Fitting a helical minibinder to ApaG

A binder at this site must cover nonpolar side chains and a glycine-rich turn while accommodating the charged groups around them. The target is the Co2+/Mg2+ efflux protein ApaG from Lewinellaceae, and the binder is a helical protein of 94 residues. Every structure and effect described here is predicted, with no input from binding measurements.

Target sequence: MVSLTTQDIRVSAESMYQRQYSVPAKRQYVYAYRIRIGNEGNVPVQLLSRTWEVIDGTGARRLVEGEGVVGRQPVIMPGQFHEYTSWVQFETPIGAMKGNYVMQRTGQFKEGEFFEVKVPKFVHVAPELLN

Starting binder sequence: MNLEEAVRKSQELRELVAELLDVLSAGKERGNRLTPRDRREILSIARQMARVLREMGAPRALRTMKAIVIQVVGRFLPKSDPDILEIHRIFDGQ

Backbone model:
């Protein structure tokens, strides 16, 4: 699990190989990833959108953008966190992701401010390689 | 090896995978070409991967990583390329 803090927002990322959904013979390697977004600041923030840069073992890079995460634009109160799981598929047994969220502060002193929060680059590697 | 050391080595391995992917991505942007610098960097990464996996006492993982590295680098280089042969030697401990 890797972690990075941007302007009091801590983002942690973890990858989990999905053997039951992977078919290596067809070059289908599936990973779930869990993201935790913690508000270590003193005002509420709302996650508005995400941008991912996805890199696979062919060297190909692709950009994925969208509103919210898993159909939600959560508001995260000070001292609270939002956690979600999503998934990605690669044609190779290794890959990586990095990205950012666009956030908006909603507190009385910083209401309406938009800012970017970085997701630390994290890798997807089959579990037998770590053990 | 204690738990803290195992976690550190596992993180080191993940960082090496990330470095490899960056080199391959740069090669793909150049029309699937690896420069001499890219090739040296790939070999350095492979040596570090093999070292870490040996220190972890993980022979199955070592074989799996070898196969993965050969697969992804092999998209750029033929099987007979001296650098491909060197990757085999690195993981085989030669």
């Amino acid at each position: 699990m890797v972690s990075l803090t941007t302007q009091d927002i801590r983002v942690s990322a973890e990858s989990m190989y999905q053997r039951q959904y992977s078919v290596p013979a067809k070059r289908q390697y599936v990973y779930a990833y869990r993201i935790r977004i913690g508000n270590e600041g003193n005002v509420p923030v709302q996650l508005l959108s995400r941008t991912w840069e996805v890199i696979d073992g062919t060297g190909a890079r692709r950009l994925v953008e969208g509103e919210g995460v898993v159909g939600r634009q959560p508001v995260i109160m000070p001292g609270q966190f939002h956690e979600y799981t999503s998934w990605v598929q690669f044609e190779t047994p290794i890959g990586a992701m990095k990205g950012n969220y666009v956030m908006q502060r909603t507190g009385q002193f910083k209401e309406g401010e938009f800012f970017e929060v970085k997701v630390p680059k994290f890798v997807h590697v089959a579990p037998e390689l770590l053990n | 090896m204690n738990l803290e050391e195992a976690v550190r080595k596992s993180q080191e391995l993940r960082e090496l995978v990330a470095e490899l992917l960056d080199v391959l991505s740069a090669g793909k942007e150049r029309g699937n070409r690896l420069t001499p610098r890219d090739r040296r960097e790939i070999l350095s990464i492979a040596r570090q991967m093999a070292r870490v996996l040996r220190e972890m006492g993980a022979p199955r993982a070592l074989r799996t990583m070898k196969a993965i590295v050969i697969q992804v680098v092999g998209r750029f280089l033929p099987k007979s390329d001296p650098d491909i042969l060197e990757i085999h030697r690195i993981f085989d401990g030669q």

At the start, the binder's helix 2 lies across target strands bearing Arg61, Ile94 and Val123, while helix 4 meets the neighbouring loops. Each trial makes one or more swaps in the template, the best design so far, and is judged against it.

1. R14L+L21F is expected to be a much weaker binder than the starting template. In helix 2, Arg14 rests against the target's Val123 and Leu130, and Leu21 covers its Ile94, Gly95 and Ala96. The variant cannot be placed reliably on the target. A rigid phenyl ring may fit poorly so near the strand backbone, though losing the arginine could also matter.

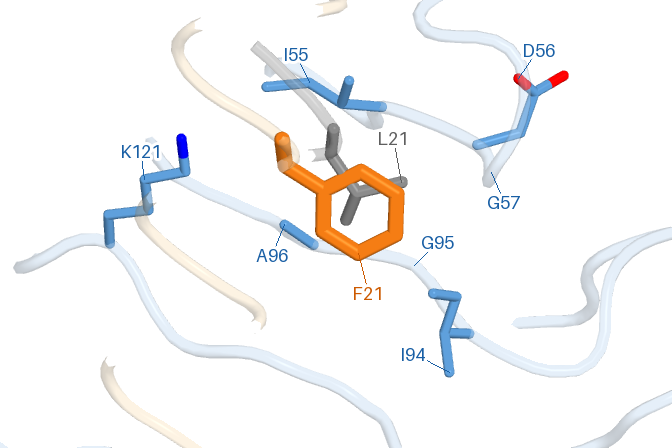
L21F near target Ile94, Gly95 and Ala96, with the old side chain gray, the new one orange and target residues blue. Only one of the repeated predictions is pictured each time, with dashes for its possible hydrogen bonds; some don't hold up in repeat predictions, and the text doesn't count them.

2. With L24H, the design is expected to be a far weaker binder. Leu24 of helix 2 only grazes the target's Gly57 and Gly59, yet the swap leaves the binding arrangement uncertain. A polar ring may be hard to accommodate there without a hydrogen-bond partner.

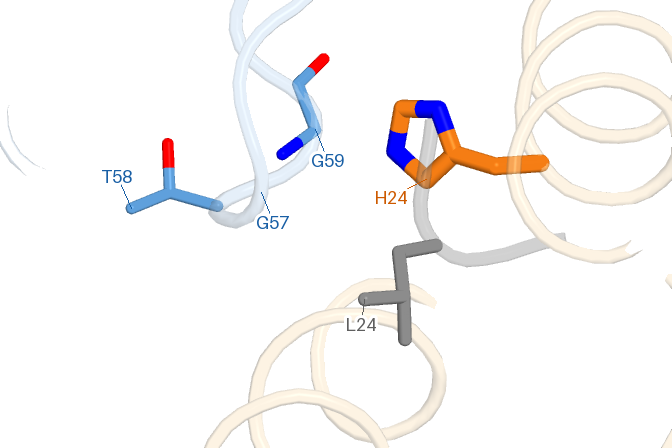
L24H beside target Gly57, Thr58 and Gly59.

3. K28L+M65E+R75N gives what is expected to be a much weaker binder. In the template, Lys28 of helix 2 lies against target Gly59 and Ala60; on helix 4, Met65 brushes target Leu129 and Arg75 meets target Thr58. No dependable complex emerges. Placing a carboxylate beside a leucine is a plausible cost, but the three effects cannot be separated.

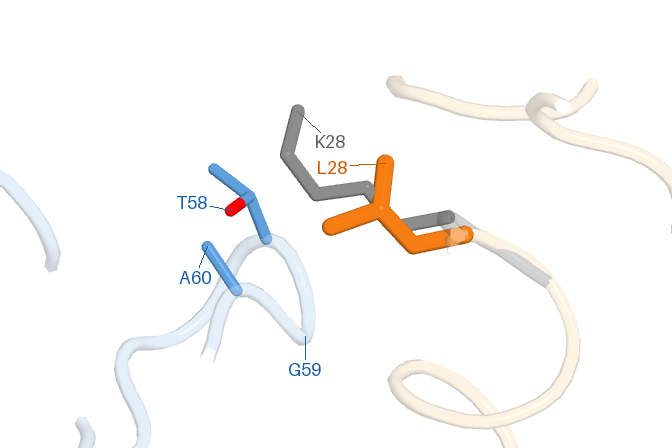
K28L beside target Thr58, Gly59 and Ala60.

4. L21Y is expected to make a far weaker binder. The template's Leu21 sits on target Ile94, Gly95 and Ala96, whereas the tyrosine variant has no trustworthy placement. Together with trial 1, this single swap suggests that the patch has too little room for an aromatic ring.

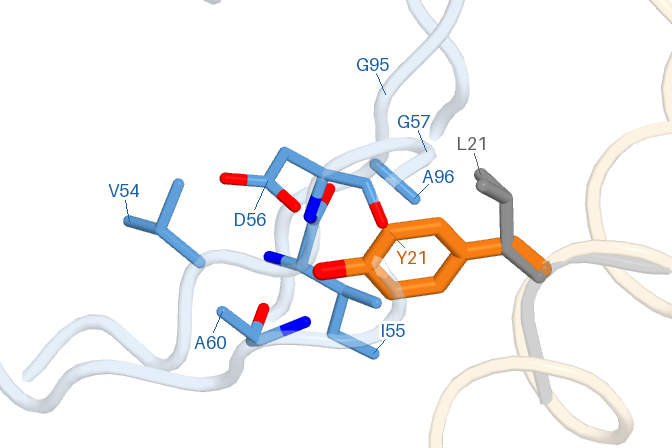
L21Y overlaid on the template's pose, near target Ile55, Gly57, Gly95 and Ala96.

5. L20M+L53R+M65L leaves the expected binding about unchanged. Arg53, on helix 3, donates a hydrogen bond to the backbone of target Leu129, and binder Leu65 settles against the same residue; their predecessors only skimmed it. Meanwhile, binder position 20 loses a faint contact with target Ile94, and binder Val17 leaves target Val123. Gains and losses may cancel, and the swaps are not kept.

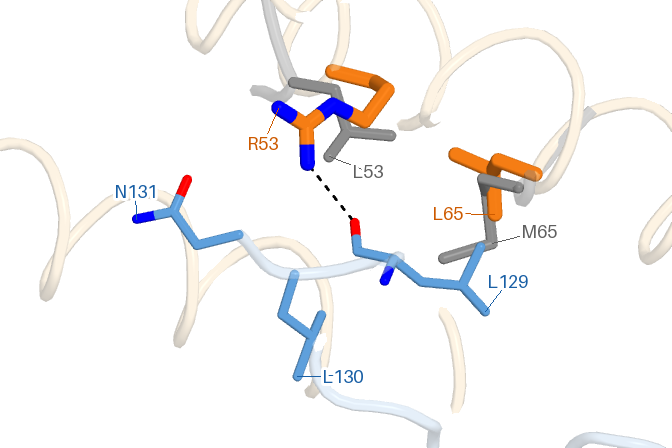
L53R+M65L near target Leu129, Leu130 and Asn131.

6. For A18T+R75V, the expectation is a weaker binder. Binder Thr18 keeps alanine's contact with target Lys121. Binder Val75 stays on target Thr58 while removing a positive charge near target Arg27, and binder Leu21 gains target Gly57. These contacts do not explain the decline, although both new residues are beta-branched and may suit their helices poorly.

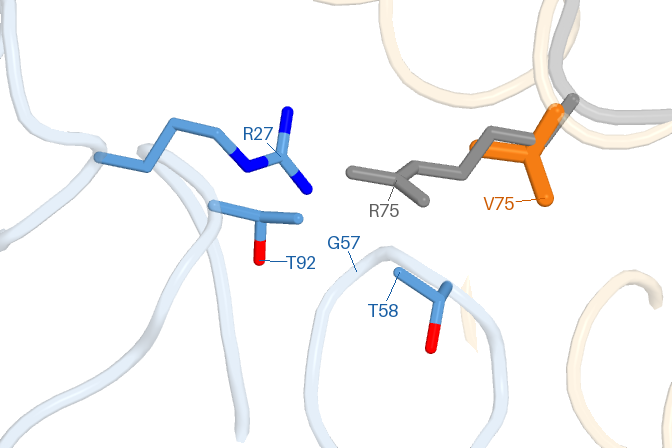
R75V among target Arg27, Thr58 and Thr92.

7. A18Q+L53A+V72I is expected to be a much weaker binder. The swaps enlarge binder Ala18, beside target Lys121, and binder Val72, against target Gly57 and Ile94, while trimming Leu53 in helix 3. Crowding or lost internal support could be responsible, but the modelled complex is too uncertain to tell.

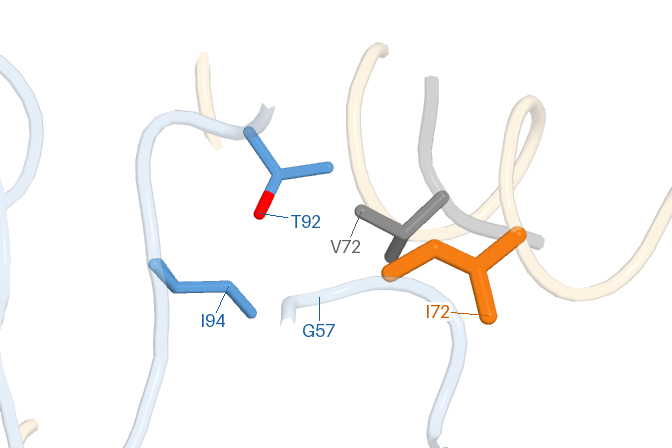
V72I near target Gly57, Thr92 and Ile94.

8. A18E alone yields a design expected to be a weaker binder. The glutamate retains alanine's contact with target Lys121, adds a salt bridge to it and reaches target Val123, which binder Val17 no longer touches. The ion pair may not repay the lost nonpolar contact and the cost of stripping water from a charge.

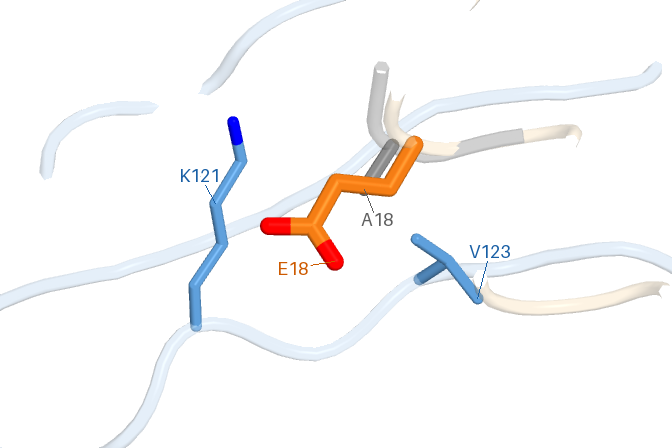
A18E beside target Lys121 and Val123.

9. K28H+Q71M+E86R is expected to be a stronger binder and becomes the template. Binder His28 covers target Gly59 and Ala60 as lysine did. On helix 4, Met71 rests on target Pro93, which glutamine hardly reached, while Arg86 of helix 5 makes no lasting target contact. A flexible nonpolar chain on the proline ring is an appealing explanation, but no variant isolates it.

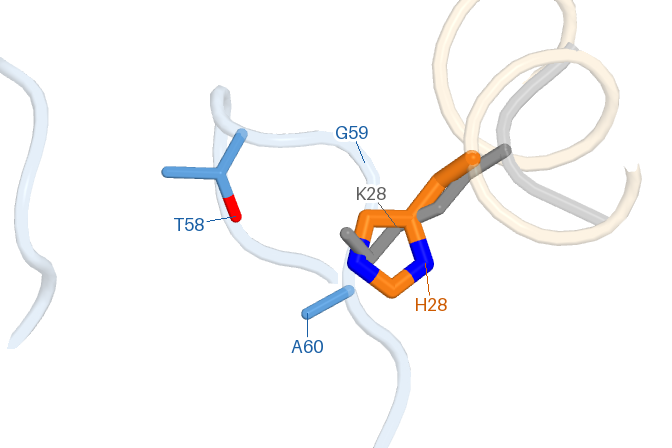
K28H beside target Thr58, Gly59 and Ala60.

10. With S10A+L20E+L24A, a far weaker binder is expected. The binder's Ser10 lies in a loop clear of the target, while its Leu20 and Leu24 lightly touch target Ile94 and the Gly57–Gly59 turn, respectively. The variant finds no convincing docking position. Charging one leucine and shortening the other may disrupt the nonpolar rim around binder Leu21.

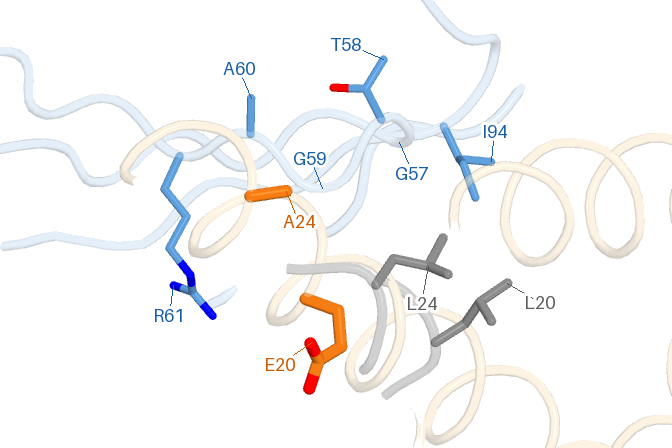
L20E+L24A overlaid on the template's pose, near target Gly57, Gly59 and Ile94.

11. L24F is expected to give a weaker binder. The ring leans on target Thr58, where leucine only brushed the flanking glycines. New contacts appear elsewhere, including a hydrogen bond from the backbone of binder Ala18 to target Lys121. However, binder Leu21, Met71 and Val72 lose target Ala96, Pro93 and Gly57, respectively, suggesting that the extra bulk shifts both helices.

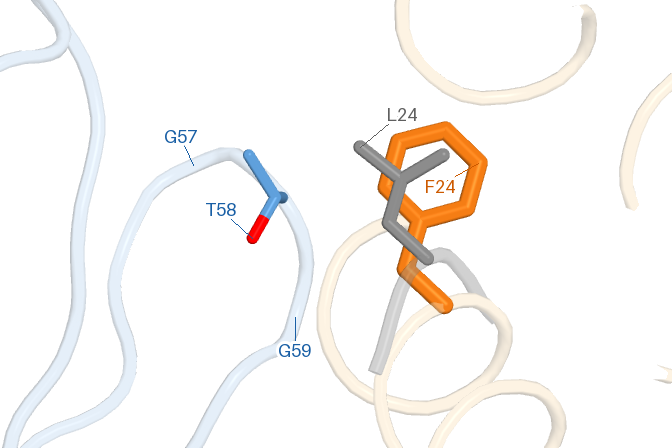
L24F beside target Gly57, Thr58 and Gly59.

12. The R14G+L20F+S25Y variant is expected to be a much weaker binder. Binder Phe20 engages target Ile94 more fully than leucine did, but binder Val72 loses that residue, and glycine gives up most of the contact made by binder Arg14. Binder Tyr25 lies against target Arg61 without serine's hydrogen bonds to it and to the target's Gly59 backbone. Those losses, and a glycine within helix 2, could all contribute.

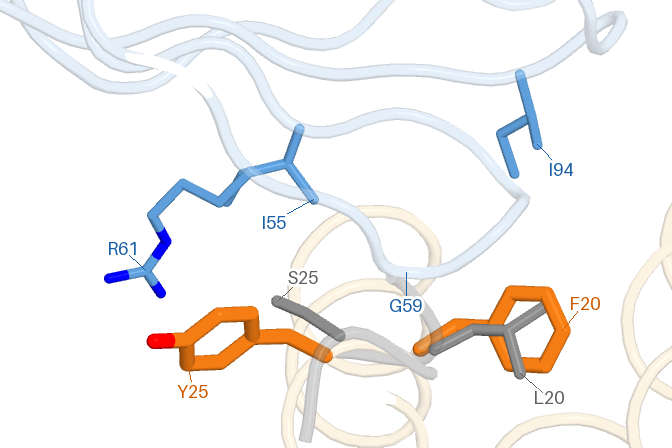
S25Y+L20F near target Gly59, Arg61 and Ile94.

13. From P36S+R75L comes a design expected to be a stronger binder, and both swaps carry forward. Position 36, in helix 3, has no persistent target contact before or after. Binder Leu75 keeps the contact with target Thr58 and removes the like charge near target Arg27. Valine did the same in trial 6, so leucine's greater helix preference, or the accompanying swaps, may account for the difference.

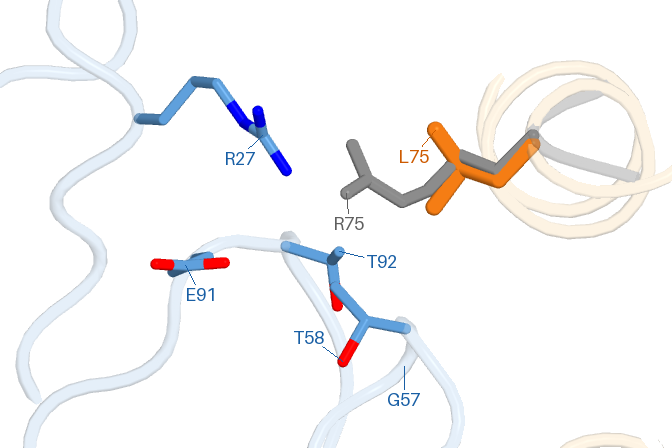
R75L among target Arg27, Thr58 and Thr92.

14. R14Q+S25E+P82E is expected to be a far weaker binder. In the binder, Gln14 preserves arginine's contacts, position 82 stays off the interface, and Val72 loses target Thr92. Binder Glu25 touches target Ile55 and forms a salt bridge with target Arg61, but gives up serine's hydrogen bond to the target's Gly59 backbone. As in trial 12, a longer side chain may be a poor substitute for that close fit.

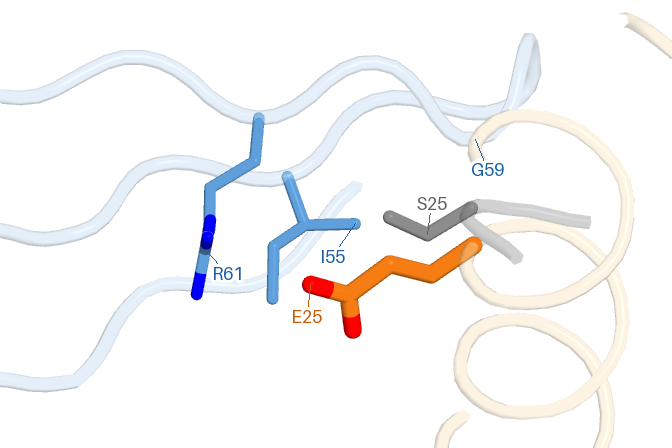
S25E beside target Ile55, Gly59 and Arg61.

15. With Q11K, the design is expected to be a far stronger binder, and it becomes the template. Gln11 of helix 2 grazed target Val2, whereas the lysine has no regular partner on the target. The gains lie at the binder's N-terminus: its Asn2 meets target Pro127, and its Leu3 covers target Val125 and forms a backbone-to-backbone hydrogen bond with Pro127. Binder Thr64 releases target Leu129. The extended interface probably supplies the benefit, though the contacts do not show how lysine brings it about.

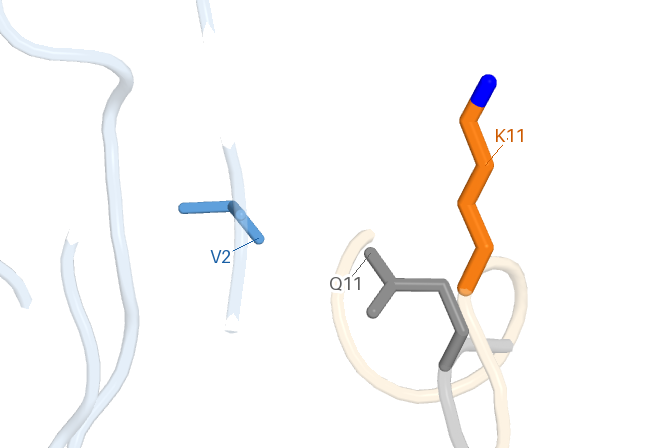
Q11K with target Val2.

16. L24E is expected to produce a much weaker binder. Leucine's light contact with target Gly57 and Gly59 gives way to a complex that cannot be modelled with confidence. A carboxylate may be poorly solvated against this turn. Given the histidine, alanine and phenylalanine variants, both size and nonpolar character seem to matter here.

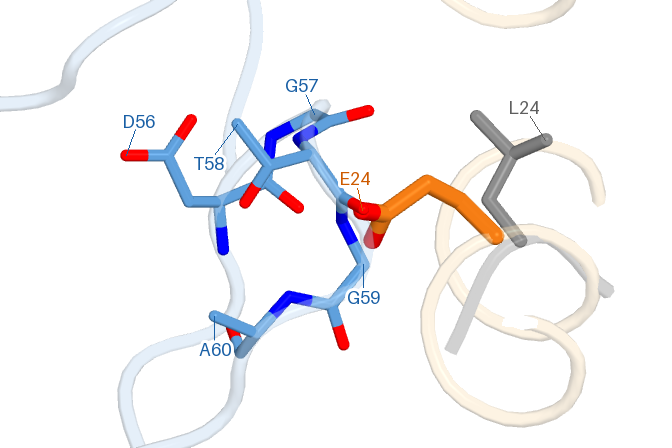
L24E overlaid on the template's pose, beside target Asp56 through Ala60.

17. For L3W+L21T+S25I, a far weaker binder is expected. The swaps alter binder Leu3 on target Val125 and Pro127, binder Leu21 on the target's Ile94 strand, and binder Ser25 at target Gly59 and Arg61. No reliable arrangement results. Added bulk, reduced nonpolar coverage and a missing hydroxyl are each possible causes.

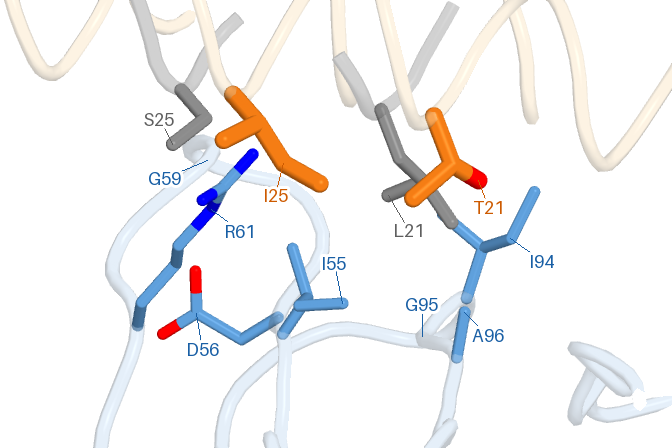
L21T+S25I near target Gly59, Arg61, Ile94 and Ala96.

18. R60E is expected to be a much weaker binder. Arg60 of helix 4 forms a salt bridge with target Glu128, while its replacement holds no target contact and presumably repels that residue. Binder Asn2 and Leu3 also lose the contacts gained in trial 15. Binder Arg14 and Thr64 return to target Leu130 and Leu129, respectively, apparently without making up the loss.

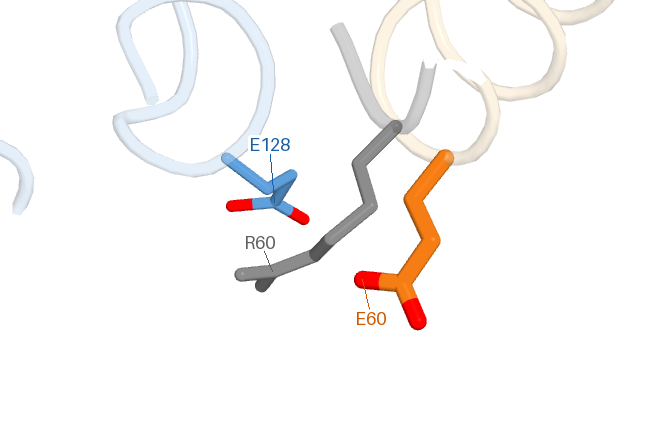
R60E with target Glu128.

The best design overall is the template from trial 15, carrying Q11K+K28H+P36S+Q71M+R75L+E86R. It is expected to be a far stronger binder than the start, and its interface is predicted with confidence.

Final binder sequence: MNLEEAVRKSKELRELVAELLDVLSAGHERGNRLTSRDRREILSIARQMARVLREMGAPRALRTMKAIVIMVVGLFLPKSDPDILRIHRIFDGQ

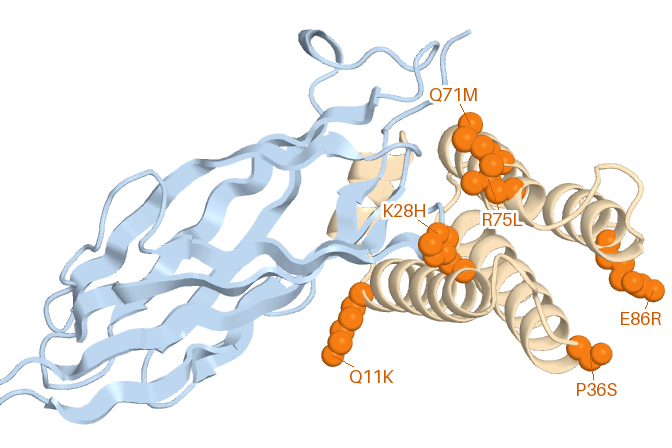
The final complex, with the target pale blue, the binder pale orange and side chains that differ from the start as orange spheres.

For this target, the predictions favor an aliphatic centre. Binder Leu21 covers target Ile94 through Ala96, with binder Leu24 beside the glycine-rich turn and binder Val17 on target Val123 and Val125. Helix 4 extends that surface through Ile68, Met71, Val72 and Leu75, although the methionine and leucine were introduced only alongside other swaps.

Around the centre, they favor specific polar partners: a small hydroxyl at binder position 25 for target Gly59 and Arg61, and a positive side chain at binder position 60 for target Glu128. Binder Asp22, never varied, pairs with target Arg61 and Lys121. Lysine at binder position 11 is favored too, apparently because the N-terminus then engages target Val125 and Pro127.

The predictions disfavor aromatic rings at binder positions 21 and 24, polar side chains at 24, a negative charge at 60, and probably anything larger than alanine at 18 or serine at 25. They do not reliably reward a new salt bridge or contact when existing ones are lost in exchange.